# Mutating a nanobody against a coiled-coil protein from Entamoeba histolytica

The target is a coiled-coil protein from Entamoeba histolytica, possibly a single domain of it.

Target sequence: MVGLSKADVRRTFKTYAMGKNVITVDDAYEMFRDMDDGFKKTIDEFKVDFEQFDENKDEVLDVEEVWKLYKHYYPDEEY

Starting nanobody, numbered sequentially along the chain: QVQLQESGGGLVQPGGSLRLSCAASGTVSLIYLAGWYRQAPGKERELVASITRSGRTLYAESVEGRFTISRDNVKNTLYLQMNSLKPEDTAMYYCRDIRSNSWGQGTQVTVSS

Co-folded model of the target and the binder:
């Protein structure tokens, strides 16, 4: 169980986006795997979920979209 | 909860080197998703270097090629090797891990002739 705040997710995003304002699917996958040892999705399954939050279809997410994806995976946690 | 303590700062001449250390303590933990930050007077705190669990590193453009982040998982310690120091590197330096709830005291680095 991860239990990260929005601030924690924003800091982690900066690391995995390598300082950019957007993150690719491969970097986001590493991020979610590193945040949660119990993260079980394959890259192919993760990509489907990632794309659901890619509102402009440019194959990257910004930090607000990543936060929404995080909440999608952990909807019953206190934020 | 991870407790972090910075050390290794000091006064150094331009062109000099320092190595900062960040020791993790508390219960059993590893430093993951960790980074070094700095704050100069009158400026916002900025990311200087970070390292992922797998060992990928990120550096601010202003320090790339001069600073090296590394991690020792046996000692549970994060390092920042700072070479070719410049007066603009003068700042309070902080380390932070994803699990830290607050900033620590930091370690002062002063680069002055």
């Amino acid at each position: 169980m991860v239990g990260l705040s929005k601030a924690d997710v924003r800091r982690t995003f900066k690391t995995y986006a390598m300082g950019k304002n957007v993150i690719t699917v491969d970097d986001a996958y590493e991020m979610f795997r590193d945040m949660d040892d119990g993260f079980k999705k394959t890259i192919d399954e993760f990509k489907v979920d990632f794309e659901q939050f890619d509102e402009n279809k440019d194959e990257v997410l910004d930090v607000e979209e990543v936060w929404k994806l995080y909440k999608h995976y952990y909807p019953d946690e206190e934020y | 909860q991870v407790q972090l303590q910075e050390s290794g700062g000091g006064l150094v001449q331009p062109g000099g080197s320092l190595r900062l250390s960040c020791a993790a303590s508390g219960t059993v933990s590893l430093i993951y998703l960790a980074g070094w930050y700095r704050q100069a007077p009158g400026k916002e705190r900025e990311l200087v270097a970070s390292i992922t669990r797998s060992g990928r590193t990120l550096y601010a453009e202003s320090v790339e090629g001069r600073f090296t982040i590394s991690r020792d998982n046996v000692k549970n310690t994060l390092y920042l090797q700072m070479n070719s120091l410049k007066p603009e590197d003068t700042a309070m330096y902080y380390c932070r891990d994803i699990r830290s709830n607050s900033w620590g005291q930091g370690t002062q680095v002063t680069v002055s002739s």

All structures and binding changes described here are computational predictions rather than experimental observations.

## Trial 1

The first mutation is valine 28 to isoleucine, at a CDR1 position with no lasting hold on the target. After this change, the binder is predicted to bind tighter, and the variant becomes the reference.

Ile28 makes no steady contact either. Elsewhere, the binder's Leu47 comes to rest against target Lys14, while its Ile98 leaves target Thr12. Any benefit from the extra methyl group is presumably indirect.

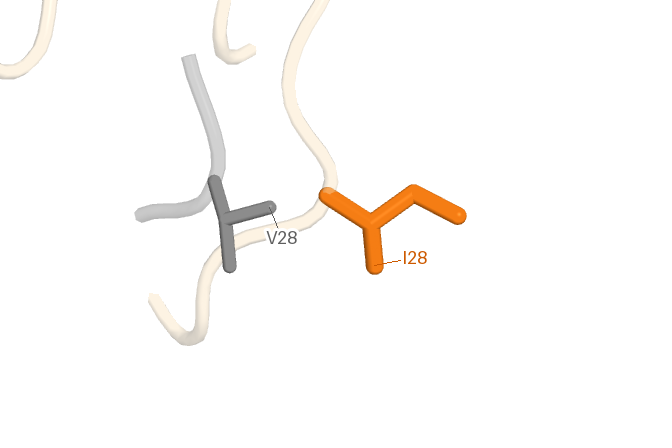
Valine 28 to isoleucine, with no target residue near enough to draw; close-ups show the old side chain in gray, the new one in orange and target residues in blue. Each close-up shows one of several predicted models, with close polar atoms joined by dashes; some don't hold up in repeat predictions, and the text doesn't count them.

## Trial 2

Threonine 57 to valine in CDR2 is paired with arginine 96 to lysine in CDR3. Thr57 only grazes target Met18, while Arg96 forms a salt bridge with target Asp8 and lies near the like charge of target Arg11. Predicted affinity improves, and both mutations enter the reference.

Val57 and Lys96 keep the same contacts. The binder's Leu33 now also packs against target Asp34 and Met35, and its Ile98 against Asp8. A subtle adjustment of fit is plausible, but this trial cannot credit either mutation alone.

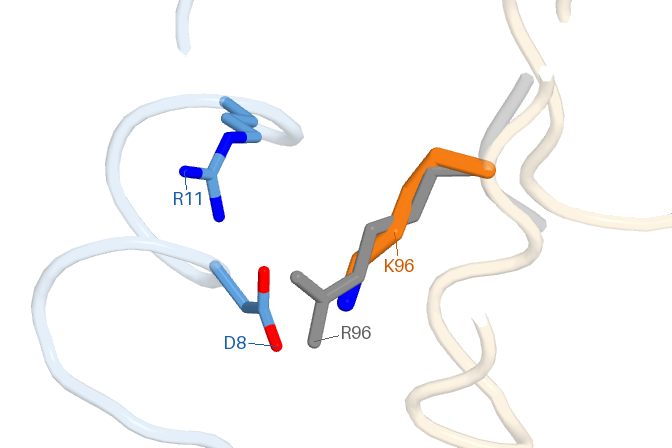
Arginine 96 to lysine, with target Asp8 and Arg11.

## Trial 3

This trial combines leucine 33 to valine in CDR1 with threonine 52 to lysine in CDR2. Both original residues lie against target Tyr16, and Leu33 also reaches Asp34 and Met35. Computed binding moves sharply downward, so the reference stands.

Val33 retains only Tyr16. Lys52 keeps Tyr16 and forms a salt bridge with target Glu30, but the binder's Ser54 loses its hydrogen bond to Glu30, and Arg56 loses its salt bridges to Asp27 and Glu30. The lysine may displace established partners, although the valine's share is unknown.

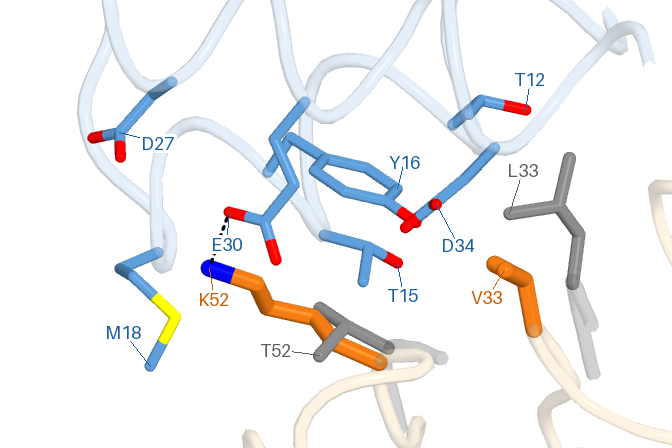
Threonine 52 to lysine and leucine 33 to valine, with target residues including Tyr16, Asp27, Glu30 and Asp34.

## Trial 4

Leucine 58 to phenylalanine alters a CDR2 residue that nestles against target Lys14, Met18 and Gly19. Owing to this mutation, the modelled complex weakens, and leucine is retained.

Phe58 keeps Met18 and Gly19 but misses Lys14. The binder's Leu33 also slips off target Asp34 and Met35, while Ile98 trades Asp8 for Met35. A flat ring probably fits here less well than a branched aliphatic chain, even though both are hydrophobic.

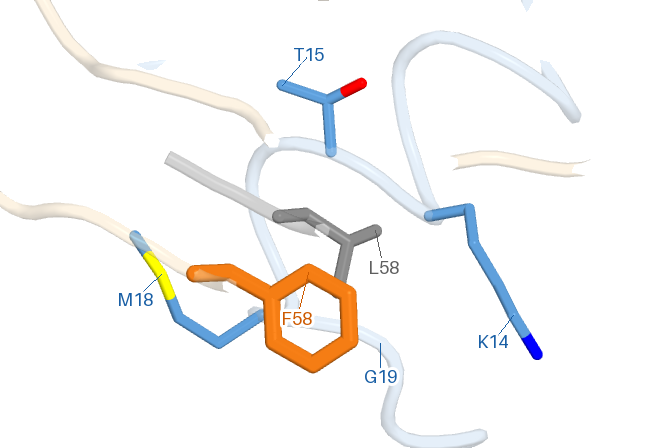
Leucine 58 to phenylalanine, with target Lys14, Thr15, Met18 and Gly19.

## Trial 5

Threonine 52 to glycine accompanies leucine 58 to asparagine. The original side chains cover target Tyr16 and the neighbouring patch of Lys14, Met18 and Gly19, respectively. After these mutations, the binder is expected to bind much more loosely, and neither is kept.

The variant has no reliably predicted placement, so its contacts cannot be read. Deleting one side chain and making the other polar plausibly strips too much nonpolar surface from CDR2.

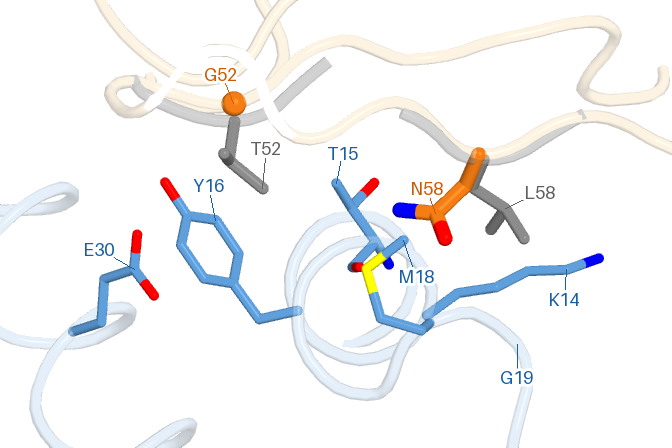
Leucine 58 to asparagine and threonine 52 to glycine, overlaid on the reference pose with target residues including Lys14, Tyr16, Met18 and Gly19.

## Trial 6

CDR1 receives tyrosine 32 to phenylalanine and leucine 33 to lysine. Tyr32 just brushes target Asp37, whereas Leu33 sits against Tyr16, Asp34 and Met35. Predicted affinity worsens greatly, leaving the reference unchanged.

Here too, the binding geometry is uncertain. Burying a charge near the target's tyrosine and methionine could be costly, but the missing hydroxyl at binder position 32 may also matter.

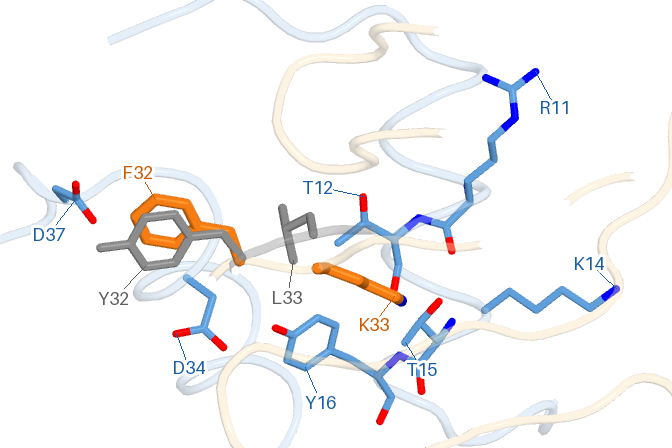
Leucine 33 to lysine and tyrosine 32 to phenylalanine, overlaid on the reference pose with target residues including Tyr16, Asp34 and Asp37.

## Trial 7

Isoleucine 31 to glutamate puts a charge at a CDR1 position that makes no steady target contact. The predicted direction of binding is downward, and isoleucine stays.

Glu31 is likewise out of contact. The binder's Leu33 exchanges target Asp34 and Met35 for Thr15, Ile98 leaves Asp8, and Arg99 gains hydrogen bonds to the backbone of Arg33 and Asp34. These shifts hint that position 31 influences how the loops sit.

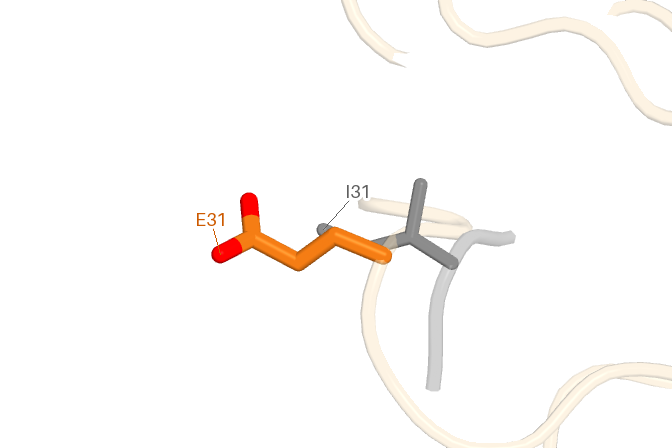
Isoleucine 31 to glutamate, with no target residue close enough to show.

## Trial 8

Tyrosine 32 to phenylalanine is now paired with threonine 52 to serine. Tyr32 skims target Asp37, and Thr52 rests on target Tyr16. With these mutations, the complex is expected to weaken substantially, and both are dropped.

Phe32 grazes target Asp34 instead. Ser52 still meets Tyr16, which the binder's Arg56 now engages too, but Ser50 loses its packing on target Thr15 and Ile98 leaves Arg11. Removing a hydroxyl and a methyl group may disturb a close fit, though their effects cannot be separated.

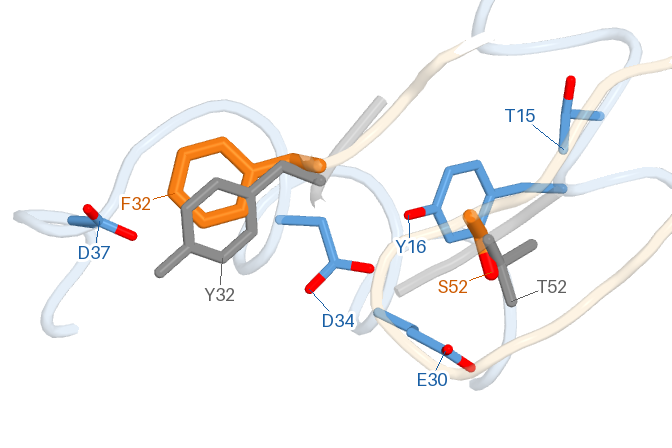
Threonine 52 to serine and tyrosine 32 to phenylalanine, with target Thr15, Tyr16, Glu30, Asp34 and Asp37.

## Trial 9

Arginine 53 to serine joins valine 57 to threonine, both in CDR2. Arg53 lies against target Asp34, and Val57 lightly touches target Met18. After this pair, the binder is predicted to bind far more loosely, so the reference holds.

Ser53 forms hydrogen bonds with target Glu30 and Asp34, and Thr57 still skims Met18. Meanwhile, the binder's Leu33 loses target Met35, and Ile98 loses Asp8 and Arg11. The new hydrogen bonds may be poor compensation for a positive charge facing an acidic surface, although the reversion at position 57 could contribute.

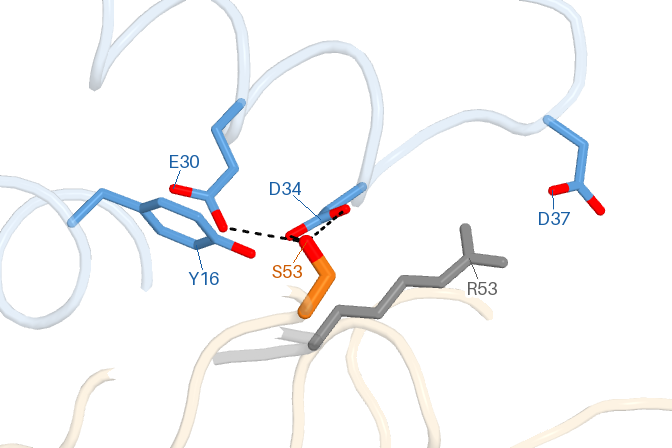
Arginine 53 to serine, with target Tyr16, Glu30, Asp34 and Asp37.

## Trial 10

Leucine 33 to glycine removes the side chain that packs against target Tyr16, Asp34 and Met35. Predicted affinity improves, and this variant becomes the reference.

Gly33 has no steady contact, but the binder's Ile98 leaves target Leu4 and Asp8 to settle against Thr12, Tyr16 and Asp34. Its Lys96 also escapes the like charge of target Arg11. Glycine apparently makes room for CDR3 to take over the surface that leucine occupied, something the valine and lysine tried earlier may be too bulky to allow.

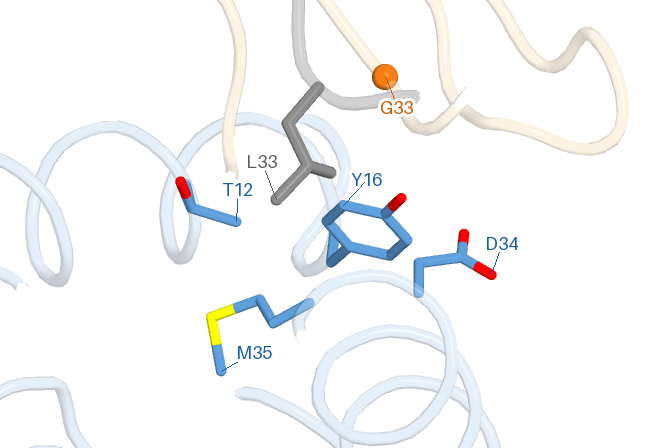
Leucine 33 to glycine, with target Thr12, Tyr16, Asp34 and Met35.

## Trial 11

Leucine 58 to asparagine is tested alone, with Leu58 still bedded against target Lys14, Met18 and Gly19. Computed binding falls steeply, and the mutation is discarded.

Asn58 holds only Met18. The binder's Ser50 loses its hydrogen bond to target Thr15, and Arg99 lets go of Met35, though Asn101 gains a hydrogen bond to Asp8. Asparagine resembles leucine in shape, so this patch probably needs nonpolar character as well.

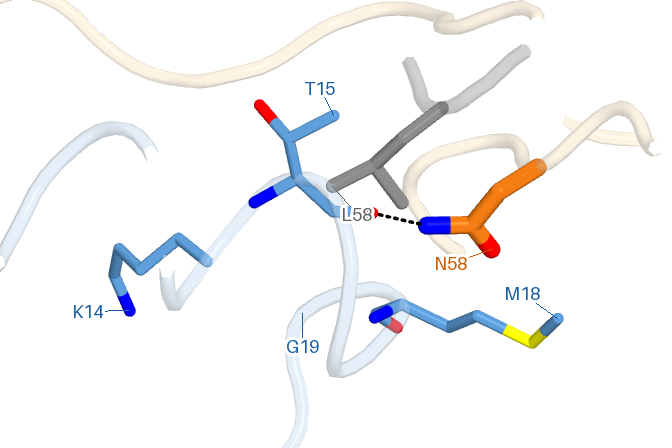
Leucine 58 to asparagine, with target Lys14, Thr15, Met18 and Gly19.

## Trial 12

Arginine 53 to glutamate is combined with serine 100 to isoleucine in CDR3. In the reference, Arg53 packs on target Asp34 and forms a salt bridge with Asp37, while Ser100 makes glancing contact with target Leu4 and Asp8. Owing to these mutations, the modelled complex weakens greatly, and neither is adopted.

Glu53 stays against Asp34 but loses the salt bridge, and Ile100 finds no steady partner. Repulsion between the glutamate and the target's aspartates is a likely cause, though it is not tested alone.

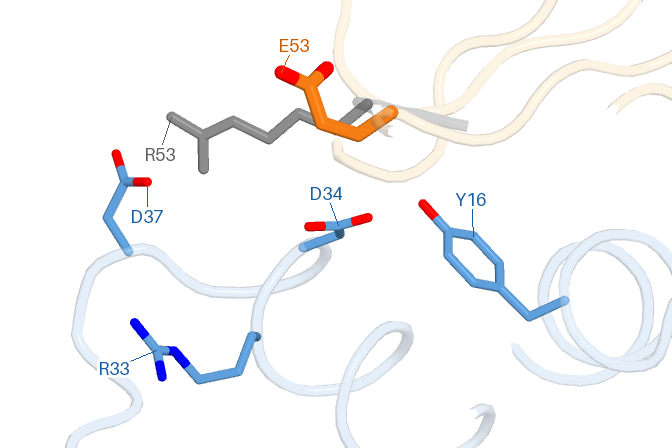
Arginine 53 to glutamate, with target Tyr16, Arg33, Asp34 and Asp37.

## Trial 13

Lysine 96 to arginine restores the starting residue at a position that forms a salt bridge with target Asp8. After this reversion, the binder is expected to bind more loosely, so lysine remains.

Arg96 gives up Asp8 for a hydrogen bond to target Thr12, and the binder's Ile98 loses Thr12 and Asp34. Since arginine could pair with Asp8 while Leu33 was present, its larger head may specifically crowd the arrangement that CDR3 adopts alongside Gly33.

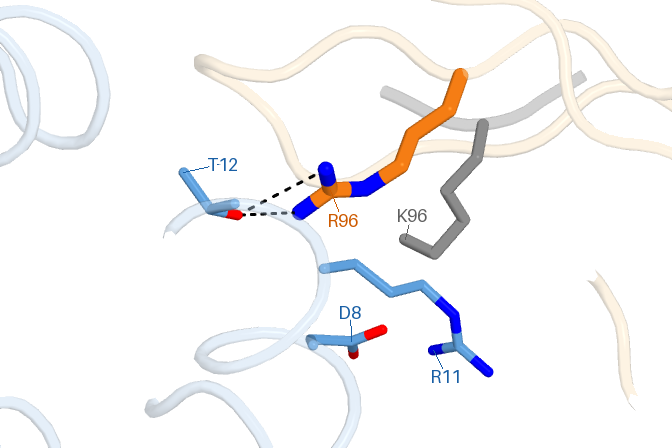
Lysine 96 to arginine, with target Asp8, Arg11 and Thr12.

## Trial 14

CDR2 receives serine 54 to aspartate and arginine 56 to glutamine. Ser54 forms a hydrogen bond with target Glu30, while Arg56 pairs with Asp27 and Glu30 and rests against Met18. Predicted affinity is much worse, and the reference is unchanged.

No dependable pose emerges for the variant. Together, the mutations remove a positive charge and add a negative one opposite the target's carboxylates, which probably turns attraction into repulsion.

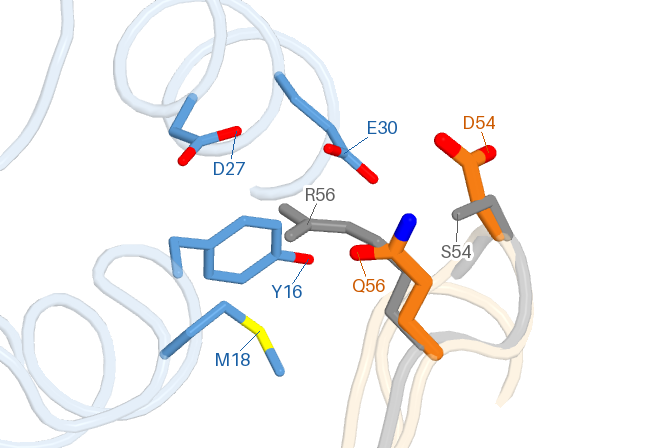
Arginine 56 to glutamine and serine 54 to aspartate, overlaid on the reference pose with target Tyr16, Met18, Asp27 and Glu30.

## Trial 15

Serine 54 to alanine removes the hydroxyl that bonds to target Glu30. Computed binding shows no clear movement in either direction, and the reference keeps its serine.

Ala54 only brushes Glu30, so the hydrogen bond appears dispensable. The previous trial's loss therefore more likely reflects the added aspartate, the missing arginine, or both.

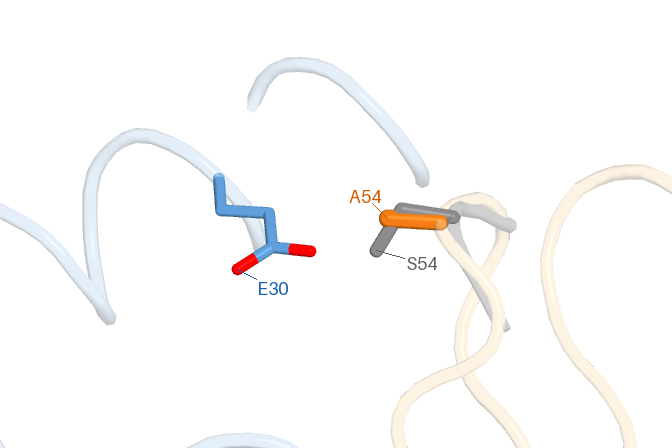
Serine 54 to alanine, with target Glu30.

## Trial 16

Serine 50 to histidine in CDR2 accompanies arginine 99 to methionine in CDR3. Ser50 packs against target Thr15 and forms a hydrogen bond with it. Arg99 bonds to the backbone of target Asp34 and Met35, lies along Met35 and Asp36, and forms a salt bridge with Asp37. With these mutations, the complex is predicted to weaken severely, and both are set aside.

His50 packs on Thr15 and Tyr16, bonding to the latter. Met99 preserves arginine's packing but none of its polar interactions. The binder's Leu47, Arg53 and Arg56 also lose packing on target Lys14, Asp34 and Met18, respectively. The missing guanidinium group, the histidine's bulk, or both could be responsible.

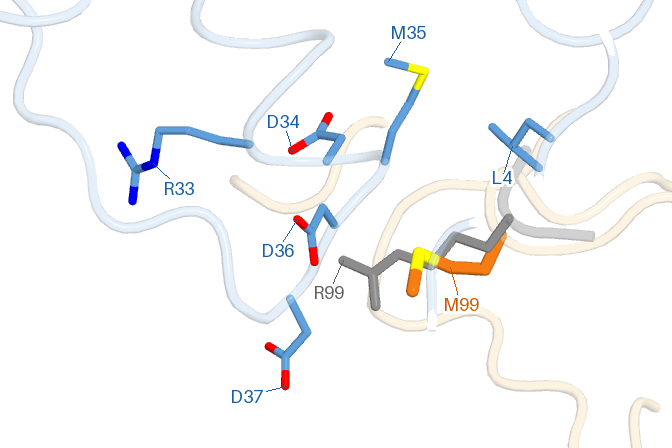
Arginine 99 to methionine, with target residues including Asp34, Met35, Asp36 and Asp37.

## Trial 17

Isoleucine 31 to serine changes a CDR1 residue that still has no lasting target contact. After this mutation, the binder is predicted to bind more loosely, and isoleucine is kept.

Ser31 also makes no steady contact, yet the binder's Ile98 loses target Thr12 and Asp34, and Arg99 shifts a backbone hydrogen bond from Met35 to Arg33. As neutral serine and charged glutamate both fare worse, isoleucine's hydrophobic bulk may support the binder's own loops.

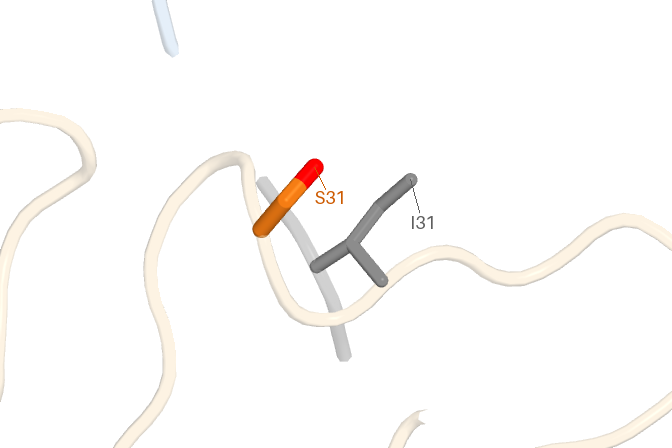
Isoleucine 31 to serine, with no target residue within drawing range.

## Trial 18

Leucine 58 to aspartate replaces the side chain lying against target Lys14, Met18 and Gly19. Predicted affinity worsens greatly, and the reference stands.

Asp58 keeps Met18 and forms a hydrogen bond with the Gly19 backbone, but loses Lys14 and makes no salt bridge to it. The binder's Ser50 loses its bond to target Thr15, while Thr52 gains one to Glu30. Phenylalanine and asparagine also miss Lys14, suggesting that leucine's shape and nonpolar surface both matter.

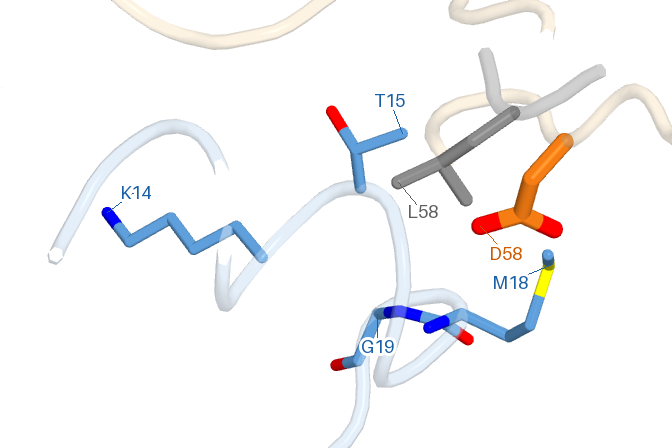
Leucine 58 to aspartate, with target Lys14, Thr15, Met18 and Gly19.

## What the target wants from a binder

The best design is that of trial 10, carrying valine 28 to isoleucine, leucine 33 to glycine, threonine 57 to valine and arginine 96 to lysine. It is predicted to bind far better than the starting nanobody, with a confidently modelled interface.

Final sequence: QVQLQESGGGLVQPGGSLRLSCAASGTISLIYGAGWYRQAPGKERELVASITRSGRVLYAESVEGRFTISRDNVKNTLYLQMNSLKPEDTAMYYCKDIRSNSWGQGTQVTVSS

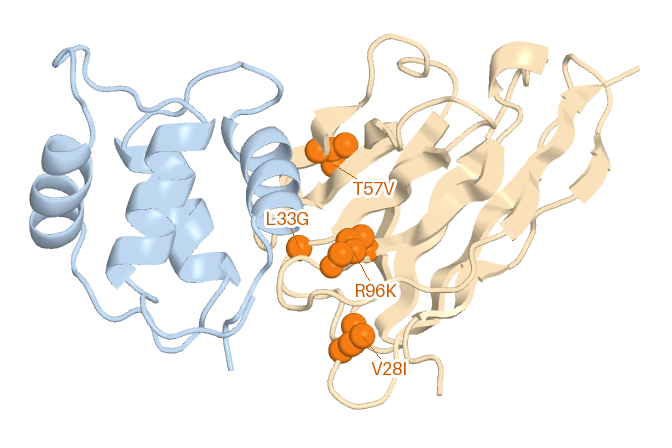
The final complex, with the target in pale blue, the binder in pale orange and side chains that differ from the start as orange spheres.

The predictions favor aliphatic side chains at the main packing sites. The binder's Leu58 fits target Lys14, Met18 and Gly19, while Ile98 covers Thr12, Tyr16, Asp34 and Met35, apparently given room by Gly33. Compact Ser50 and Thr52 meet target Thr15 and Tyr16. From the framework, Leu47 rests on target Lys14, and Tyr37 and Trp103 on Arg11.

They also favor positive charges opposite the target's acids: binder Arg56 at Asp27 and Glu30, Arg53 and Arg99 at Asp37, and lysine rather than arginine at position 96 for Asp8. The support for keeping Arg53, Arg56 and Arg99, as for Ser50 and Thr52, comes only from paired mutations. Position 54 accepts serine or alanine.

The predictions disfavor polar or aromatic replacements for Leu58, polar replacements for Ile31 despite its lack of contact, and, less certainly, acidic residues at positions 53 and 54. A new hydrogen bond or salt bridge is not expected to pay if it displaces the packing and charge pairs already in place.